Interviewer: The target is a DUF2958 domain-containing protein from Arcobacteraceae: MYENFTDEQLKGIPALYAQDGLGEEKTKVYLKVSLRDYIWLITEYNPEEDLFFGFACLGDVEMAELGYISKIELEGIVNEYPVEVEKVDITLKEAKEKWIN

The starting nanobody is: EVQLVESGGGVVQPGGSLRLSCAASGFTGKIMVMYWYRQAAGIERELIASIQYSGTTAYVDSVKGRFTISRDNSENTMYLQMNSLRAEDTGLYYCTATTLEDDSSGDPVDLDYWGQGTLVTVSS

A model of the two together, with the target as the first chain:
């Protein structure tokens, strides 16, 4: 069954580069997308390109990284698996300490 | 049957380039992460690069700026472009993948798969 991210989930996420240079102590995370120990922490969003920016950790903390995240590819996972999508208000540093082990 | 098949290895001079490919077949779920590992003789396998289904890449410091990982999700194929090769890059390069599949109860599980490896030799 196909499901997209909702307008409410995407509301208020700043544009790409809006948080560039702030560092993890000041960069805000707006969506937490998770499936078991897979986690995408979304910090920025470009709706014209269907492109997120954020921190992606898919089971390997050592290779977890900030980068571009395709919304279309991520939606492909959301419609096949029991993915949780949660709006959050937390800094990137706090999110990593809380959810990335 | 799930298979990962590496290709593109060979002998090259220092400063040269090679492009490795990893073709994945037989999966029923999503290939969530694909990795390149390398192993020199007498040393443990070293993770060198990863690429996630959603596009995020990561590299160890020793290959940053020289190696580029990419993937084509529609063909389940991953690539490693290796430039500015050095003698210390010599080794057996393995493709690995972590898939997300359902068990008989519909619960998602991770399964890890490994290829046979392709040999890269950098020598003058």
């Amino acid at each position: 069954m196909y499901e997209n991210f909702t307008d409410e989930q995407l509301k208020g996420i700043p544009a790409l580069y809006a948080q560039d240079g702030l560092g993890e102590e000041k960069t805000k995370v707006y969506l937490k997308v998770s499936l078991r120990d897979y986690i995408w922490l979304i910090t920025e969003y470009n709706p014209e390109e269907d492109l997120f920016f954020g921190f992606a950790c898919l089971g390997d903390v050592e290779m977890a990284e900030l980068g571009y995240i395709s919304k279309i590819e991520l939606e492909g996972i959301v419609n096949e698996y029991p993915v949780e999508v949660e709006k959050v208000d937390i800094t990137l540093k706090e999110a990593k300490e809380k959810w990335i082990n | 049957e799930v298979q990962l098949v590496e290709s593109g290895g060979g002998v090259v001079q220092p400063g040269g380039s090679l492009r490795l490919s990893c073709a994945a077949s037989g999966f029923t779920g999503k290939i969530m992460v694909m990795y390149w590992y390398r192993q020199a003789a007498g040393i443990e396998r070293e993770l060198i690069a990863s690429i996630q289904y959603s596009g995020t890449t990561a590299y160890v410091d020793s290959v940053k700026g020289r190696f580029t990982i990419s993937r084509d999700n529609s063909e389940n194929t991953m690539y490693l472009q290796m430039n500015s090769l050095r003698a210390e890059d010599t080794g057996l390069y393995y493709c690995t993948a972590t898939t997300l599949e359902d068990d008989s109860s519909g619960d998602p599980v991770d399964l890890d798969y490994w290829g046979q490896g392709t040999l890269v030799t950098v020598s003058s």

Designer: Every structure and binding effect discussed here is a computational prediction, not a measurement.

Interviewer: What does L100H/D102F, in the binder's CDR3, do?

Designer: Predicted affinity falls, so the starting design stays. Leu100 rests against the target's Tyr38 and Tyr81, its backbone hydrogen-bonding to Tyr81, while Asp102 only grazes that residue. A polar histidine may suit this aromatic patch less well, but the variant cannot be placed reliably, and neither mutation can be blamed alone.

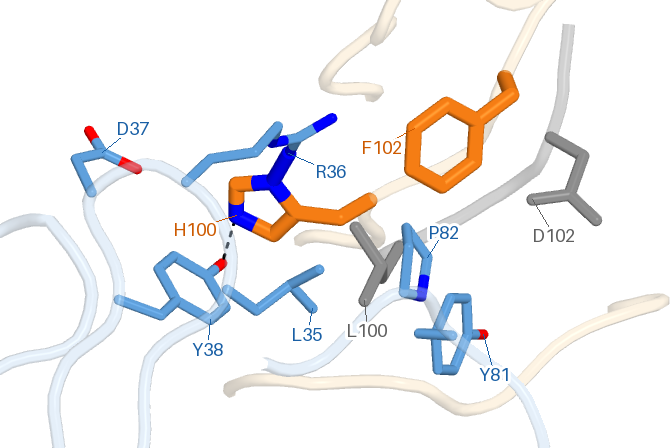
L100H/D102F near the target's Tyr38 and Tyr81, with old side chains in gray, new ones in orange and target residues in blue. Dashes in these pictures mark polar contacts in a single prediction; the text goes by what most predictions agree on, which may be fewer bonds.

Interviewer: And K30E/P108Y, in CDR1 and CDR3?

Designer: The pair is predicted to be harmless, but is not kept. Lys30's salt bridge to the target's Glu80 becomes a meeting of like charges, though Glu30 gains a backbone hydrogen bond to Tyr81. Tyr108 covers the target's Tyr81 and Pro82, where proline meets only Pro82. Gains and losses may cancel.

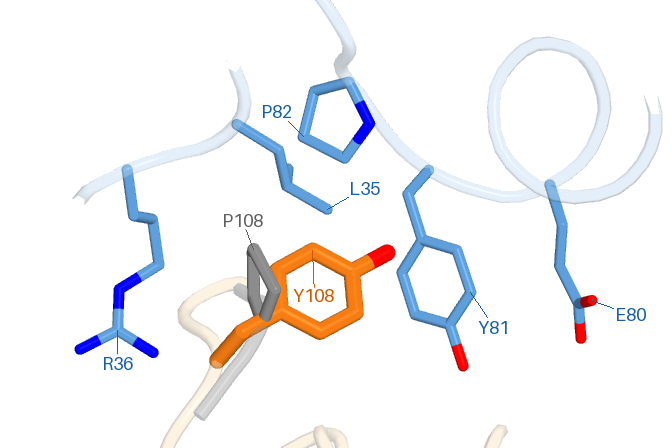
P108Y beside the target's Tyr81 and Pro82.

Interviewer: What about S50R in CDR2?

Designer: This is expected to be a weaker binder, so serine stays. The small Ser50 lies against the target's Met63. A long, charged arginine may fit poorly beside that nonpolar side chain, although there is no dependable pose to show it.

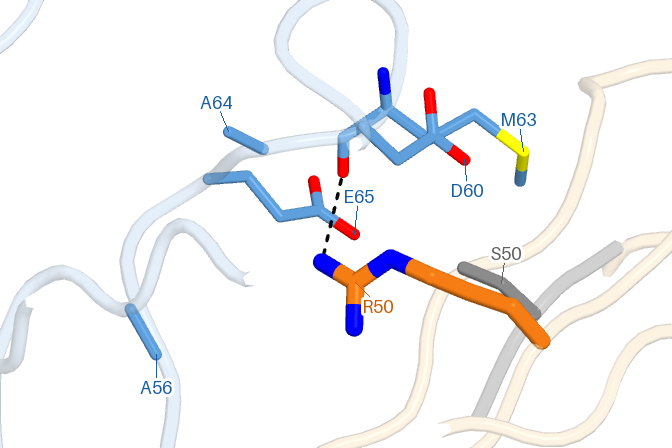
S50R with the target's Asp60, Met63 and Glu65.

Interviewer: How does T98V/V109W, in CDR3, fare?

Designer: Predicted affinity rises, making this the best design so far. Position 98 skims the target's Tyr38 before and after, and Trp109 has no lasting contact where valine brushes Arg36. The binder shifts: its Tyr53 trades a hydrogen bond to the target's Glu73 for one to Trp40 and meets Leu58, while Lys30 loses its salt bridge and Ser54 its bond to Trp40. The mutated residues' own contacts do not explain the gain.

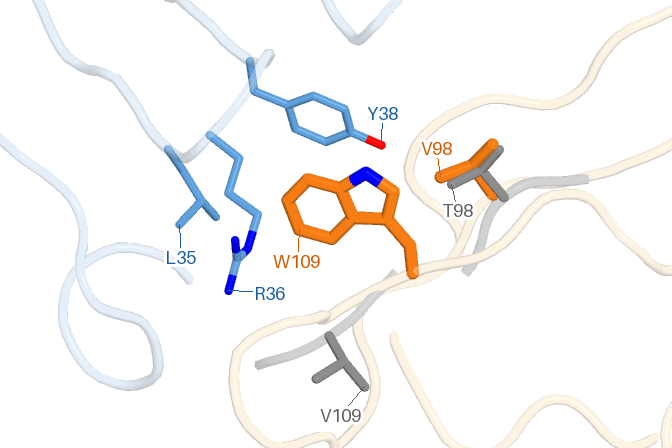
T98V/V109W near the target's Arg36 and Tyr38, with the old binder laid onto the new pose.

Interviewer: What happens with M32Y/P108W, in CDR1 and CDR3?

Designer: The modelled interface deteriorates sharply, and both are discarded. Met32 nestles among the target's Tyr38, Trp40 and Ile77, whereas Pro108 now has no stable partner. A rigid ring may not fit where flexible methionine does, but the variant's placement is uncertain and the tryptophan could contribute.

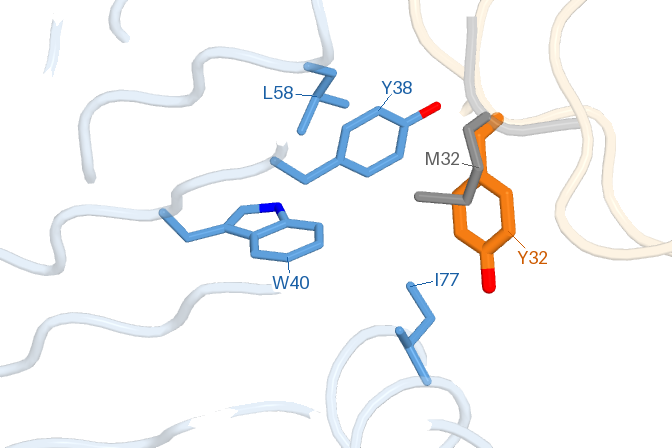
M32Y among the target's Tyr38, Trp40 and Ile77, with the variant laid onto the earlier pose.

Interviewer: And G106A in CDR3?

Designer: Predicted affinity is much lower, so glycine remains. The Gly106 backbone hydrogen-bonds to the target's Arg36, and with alanine no trustworthy pose emerges. Glycine allows backbone angles that other residues resist, so the loop may need that freedom, or lack room for a methyl group.

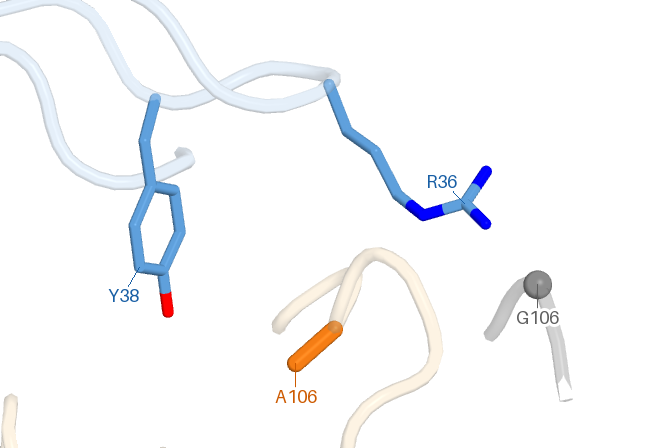
G106A near the target's Arg36 and Tyr38, with the variant laid onto the earlier pose.

Interviewer: What does S54V do in CDR2?

Designer: It is predicted to be helpful and joins the best design so far. Ser54 hardly reaches the target's Tyr68, but valine settles against Trp40, Ile69, Glu73 and Leu74 and forms a backbone hydrogen bond with Ser70. Its branched side chain probably fills a largely hydrophobic hollow. The binder shifts again, restoring Lys30's salt bridge, and its Gln52 replaces Tyr53 in bonding to the target's Trp40.

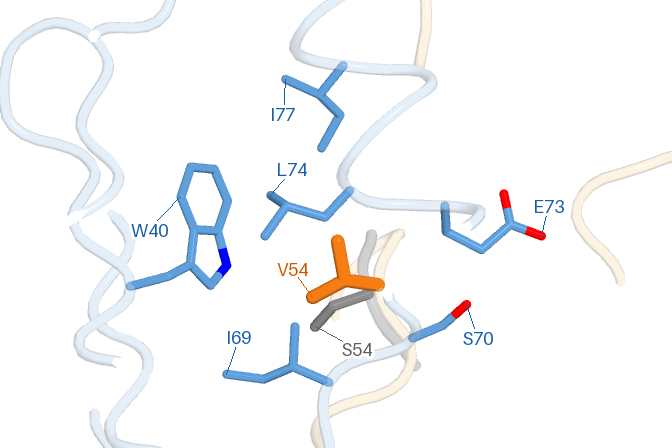
S54V among the target's Trp40, Ile69, Glu73 and Leu74, with the old binder laid onto the new pose.

Interviewer: How about S50Q/L100R, in CDR2 and CDR3?

Designer: Predicted affinity falls steeply, and the pair is dropped. Ser50 sits by the target's Met63, and Leu100 against Leu35, Tyr38 and Tyr81. Both mutations bring longer, polar side chains to mostly nonpolar surfaces, a plausible cost, though the new contacts cannot be assigned with confidence.

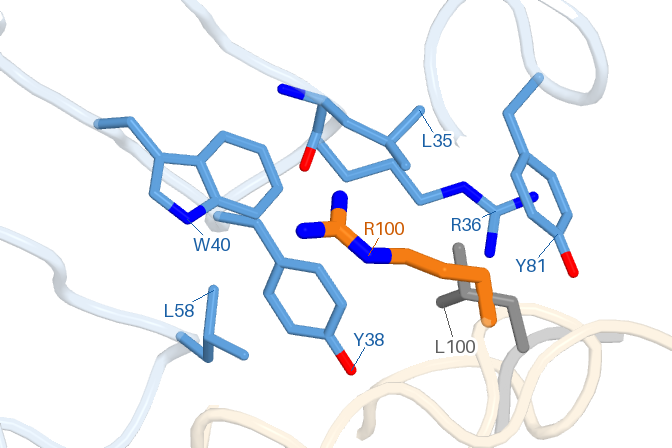
L100R near the target's Leu35, Tyr38 and Tyr81, with the variant laid onto the earlier pose.

Interviewer: And Y35N in CDR1?

Designer: Predicted affinity is about the same, and tyrosine stays. Tyr35 only brushes the target's Asp60 and Met63, and asparagine makes no persistent contact, so there seems little to lose.

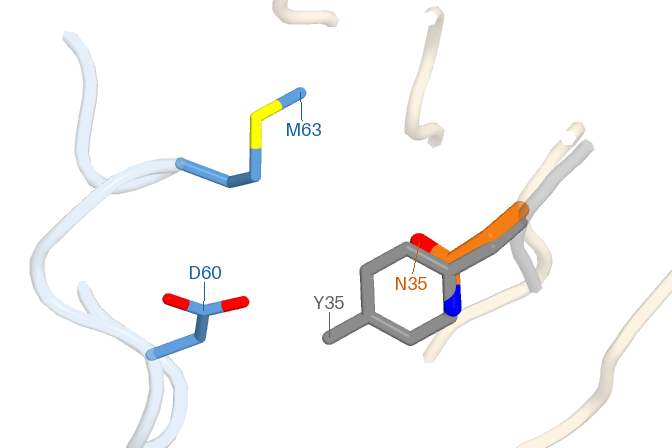
Y35N beside the target's Asp60 and Met63.

Interviewer: What comes of K30I/D102Y, in CDR1 and CDR3?

Designer: The modelled interface improves, and this becomes the best design so far. Ile30 gives up lysine's salt bridge to lie against the target's Ile77, Glu80 and Tyr81. Where Asp102 has no regular partner, tyrosine leans on the target's Tyr81 and hydrogen-bonds to the Glu80 backbone. The binder's Leu100 also regains its backbone bond to Tyr81. Covering this patch may matter more than pairing charges, but the credit belongs to both mutations together.

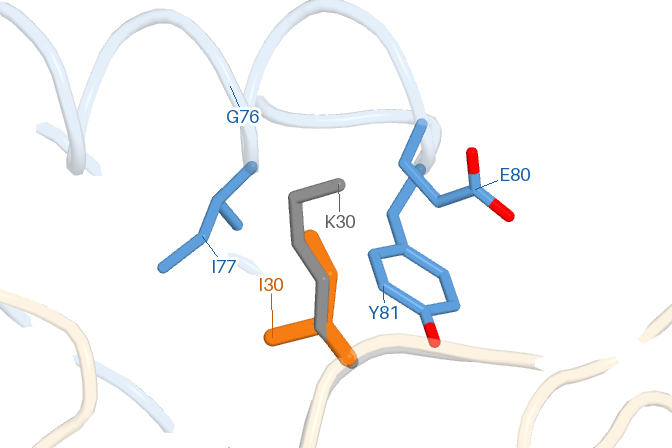
K30I with the target's Ile77, Glu80 and Tyr81.

Interviewer: What about Y59Q/Y102L, in CDR2 and CDR3?

Designer: It is predicted to be harmless, with no gain to carry forward. Either residue at 59 scarcely meets the target's Met63. Leu102 loses the hydrogen bond to the target's Glu80 but contacts Tyr81 and Pro82, suggesting that nonpolar packing can serve here too.

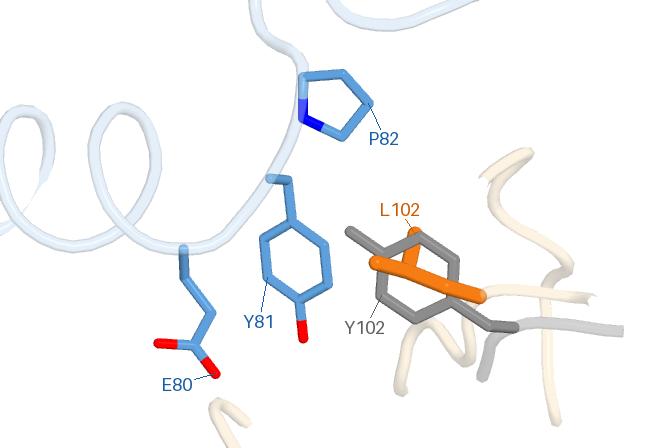
Y102L beside the target's Glu80, Tyr81 and Pro82.

Interviewer: And M32L/V54A, in CDR1 and CDR2?

Designer: That is expected to be a much weaker binder and is set aside. Leu32 keeps the target's Tyr38 but loses Trp40 and Ile77. Ala54 keeps the backbone bond to the target's Ser70 but no longer reaches Ile69 or Leu74. Both sites lose hydrophobic contact, so either could be responsible.

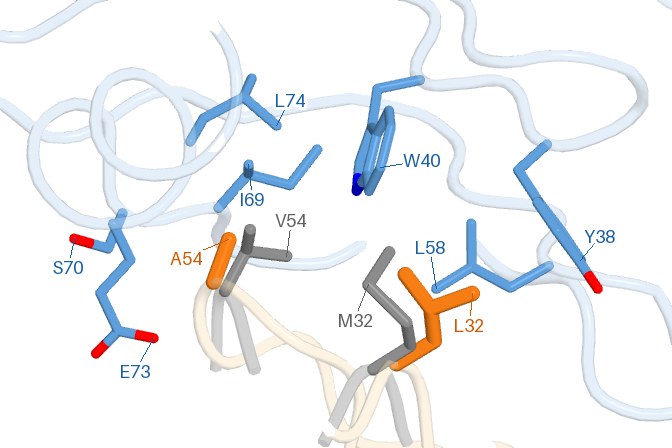
M32L/V54A with the target's Tyr38, Trp40, Ile69 and Leu74.

Interviewer: How does I30N/L100I, in CDR1 and CDR3, compare?

Designer: Predicted affinity is lower, so neither is kept. Asn30 hydrogen-bonds to the target's Glu80 but gives up isoleucine's packing. Ile100 retains leucine's neighbours without the backbone bond to the target's Tyr81, and the binder's Tyr102 loses its bond to Glu80. The new polar contact apparently cannot repay these losses.

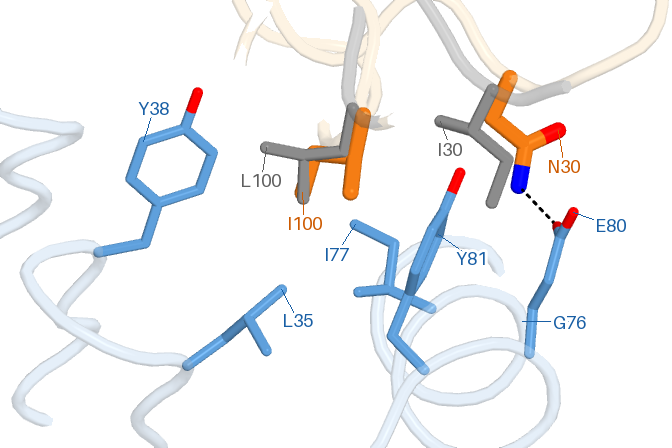
I30N/L100I near the target's Tyr38, Ile77, Glu80 and Tyr81.

Interviewer: What does Q52G/P108Q do, in CDR2 and CDR3?

Designer: It is predicted to be very harmful and is not adopted. Gln52 hydrogen-bonds to the target's Trp40 and rests on Leu58, while glycine keeps only a faint touch on Leu58. The binder's Thr56 also loses its bonds to the target's Tyr68 backbone, and Leu100 its bond to Tyr81. Position 108 is marginal either way, which points toward Q52G without isolating it.

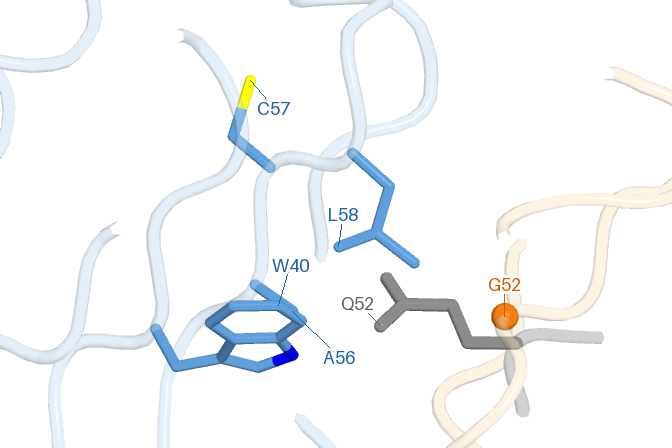
Q52G beside the target's Trp40, Ala56 and Leu58.

Interviewer: And V98T, which restores the starting residue in CDR3?

Designer: Predicted affinity is essentially unchanged, and valine stays. These similarly shaped residues both just skim the target's Tyr38. That hints that V109W drives the gain from T98V/V109W, although the surrounding design now differs.

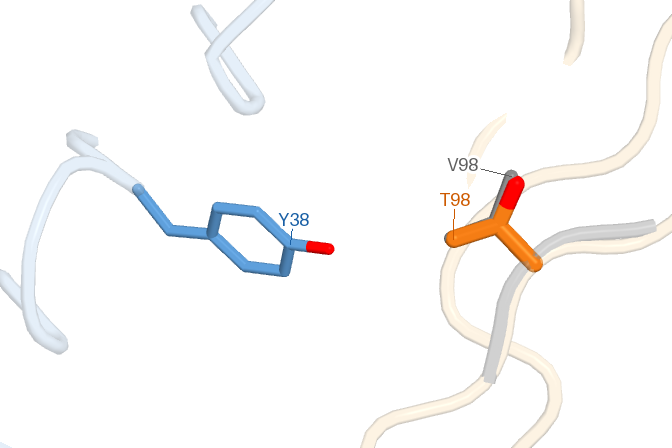
V98T next to the target's Tyr38.

Interviewer: What about Y53V/L100S, in CDR2 and CDR3?

Designer: The modelled interface deteriorates greatly, so the pair is left out. Val53 keeps tyrosine's contact with the target's Ile77 but loses Glu73. Ser100 hydrogen-bonds to the target's Tyr81 but abandons Leu35 and Tyr38. The binder's Asp110 also lets go of Tyr38, and Tyr102 loses its hydrogen bond. The smaller side chains probably leave too much surface uncovered.

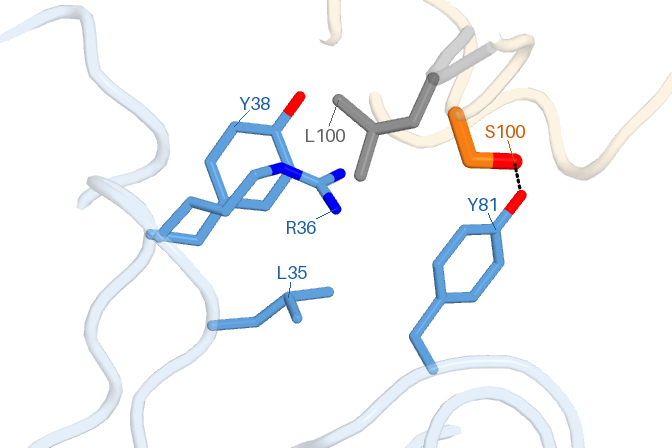
L100S with the target's Leu35, Tyr38 and Tyr81.

Interviewer: What does V54A do by itself in CDR2?

Designer: Predicted affinity falls a long way, so valine is retained. Alanine keeps the backbone bond to the target's Ser70 and adds one to Glu73, yet loses the packing against Ile69, Glu73 and Leu74. The binder's Met32 also slips off the target's Ile77. This mutation could suffice to explain M32L/V54A, and with serine also predicted to be weaker, the site appears to need nonpolar bulk.

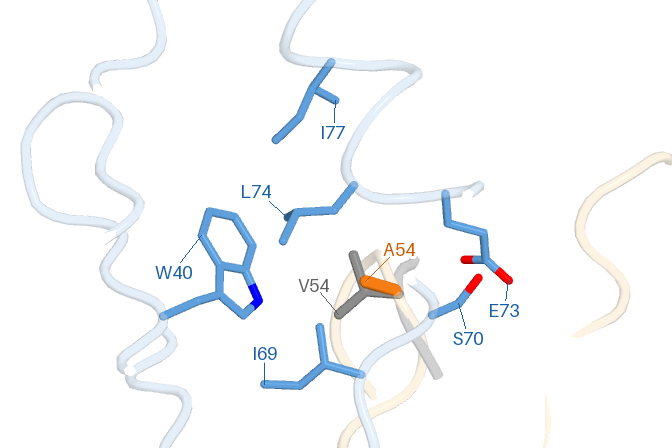
V54A among the target's Ile69, Ser70, Glu73 and Leu74.

Interviewer: Which design is best overall?

Designer: The one carrying K30I/S54V/T98V/D102Y/V109W, which has a confidently modelled interface and is expected to be a much stronger binder than the start: EVQLVESGGGVVQPGGSLRLSCAASGFTGIIMVMYWYRQAAGIERELIASIQYVGTTAYVDSVKGRFTISRDNSENTMYLQMNSLRAEDTGLYYCTAVTLEYDSSGDPWDLDYWGQGTLVTVSS

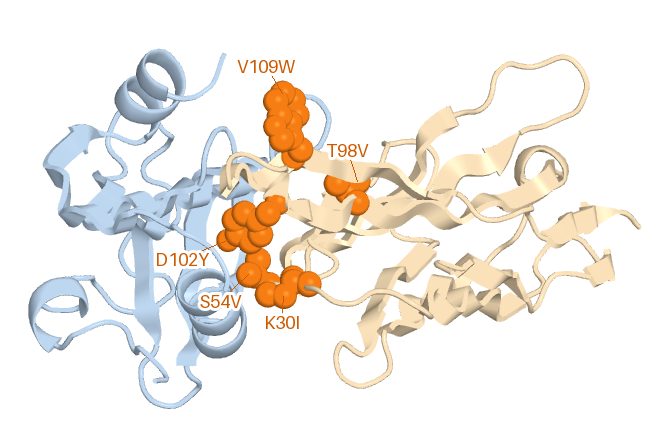
The whole final complex, with the target in pale blue, the binder in pale orange and side chains that differ from the start as orange spheres.

Interviewer: What does this target want from a binder?

Designer: The predictions favor hydrophobic packing supported by hydrogen bonds. The clearest case is valine at binder position 54, against the target's Ile69 and Leu74. Paired mutations suggest a flexible methionine at 32 for the target's Tyr38, Trp40 and Ile77, and leucine at 100 for Leu35, Tyr38 and Tyr81. Around the target's Tyr81, they favor isoleucine at 30 together with tyrosine or leucine at 102.

The favored design also keeps Tyr53 against the target's helix, and hydrogen bonds from its Gln52, Thr56 and Asp110 to the target's Trp40, Tyr68 backbone and Tyr38, respectively. Trp109 seems worth keeping, though contacts do not say why, while positions 35, 59 and 98 tolerate the replacements tried.

The predictions argue against shrinking Val54, putting arginine at 50 or replacing Gly106 with alanine. Less certainly, because those mutations come in pairs, they also disfavor polar or charged residues at 100, a bulky ring at 32 and removing the side chain at 52.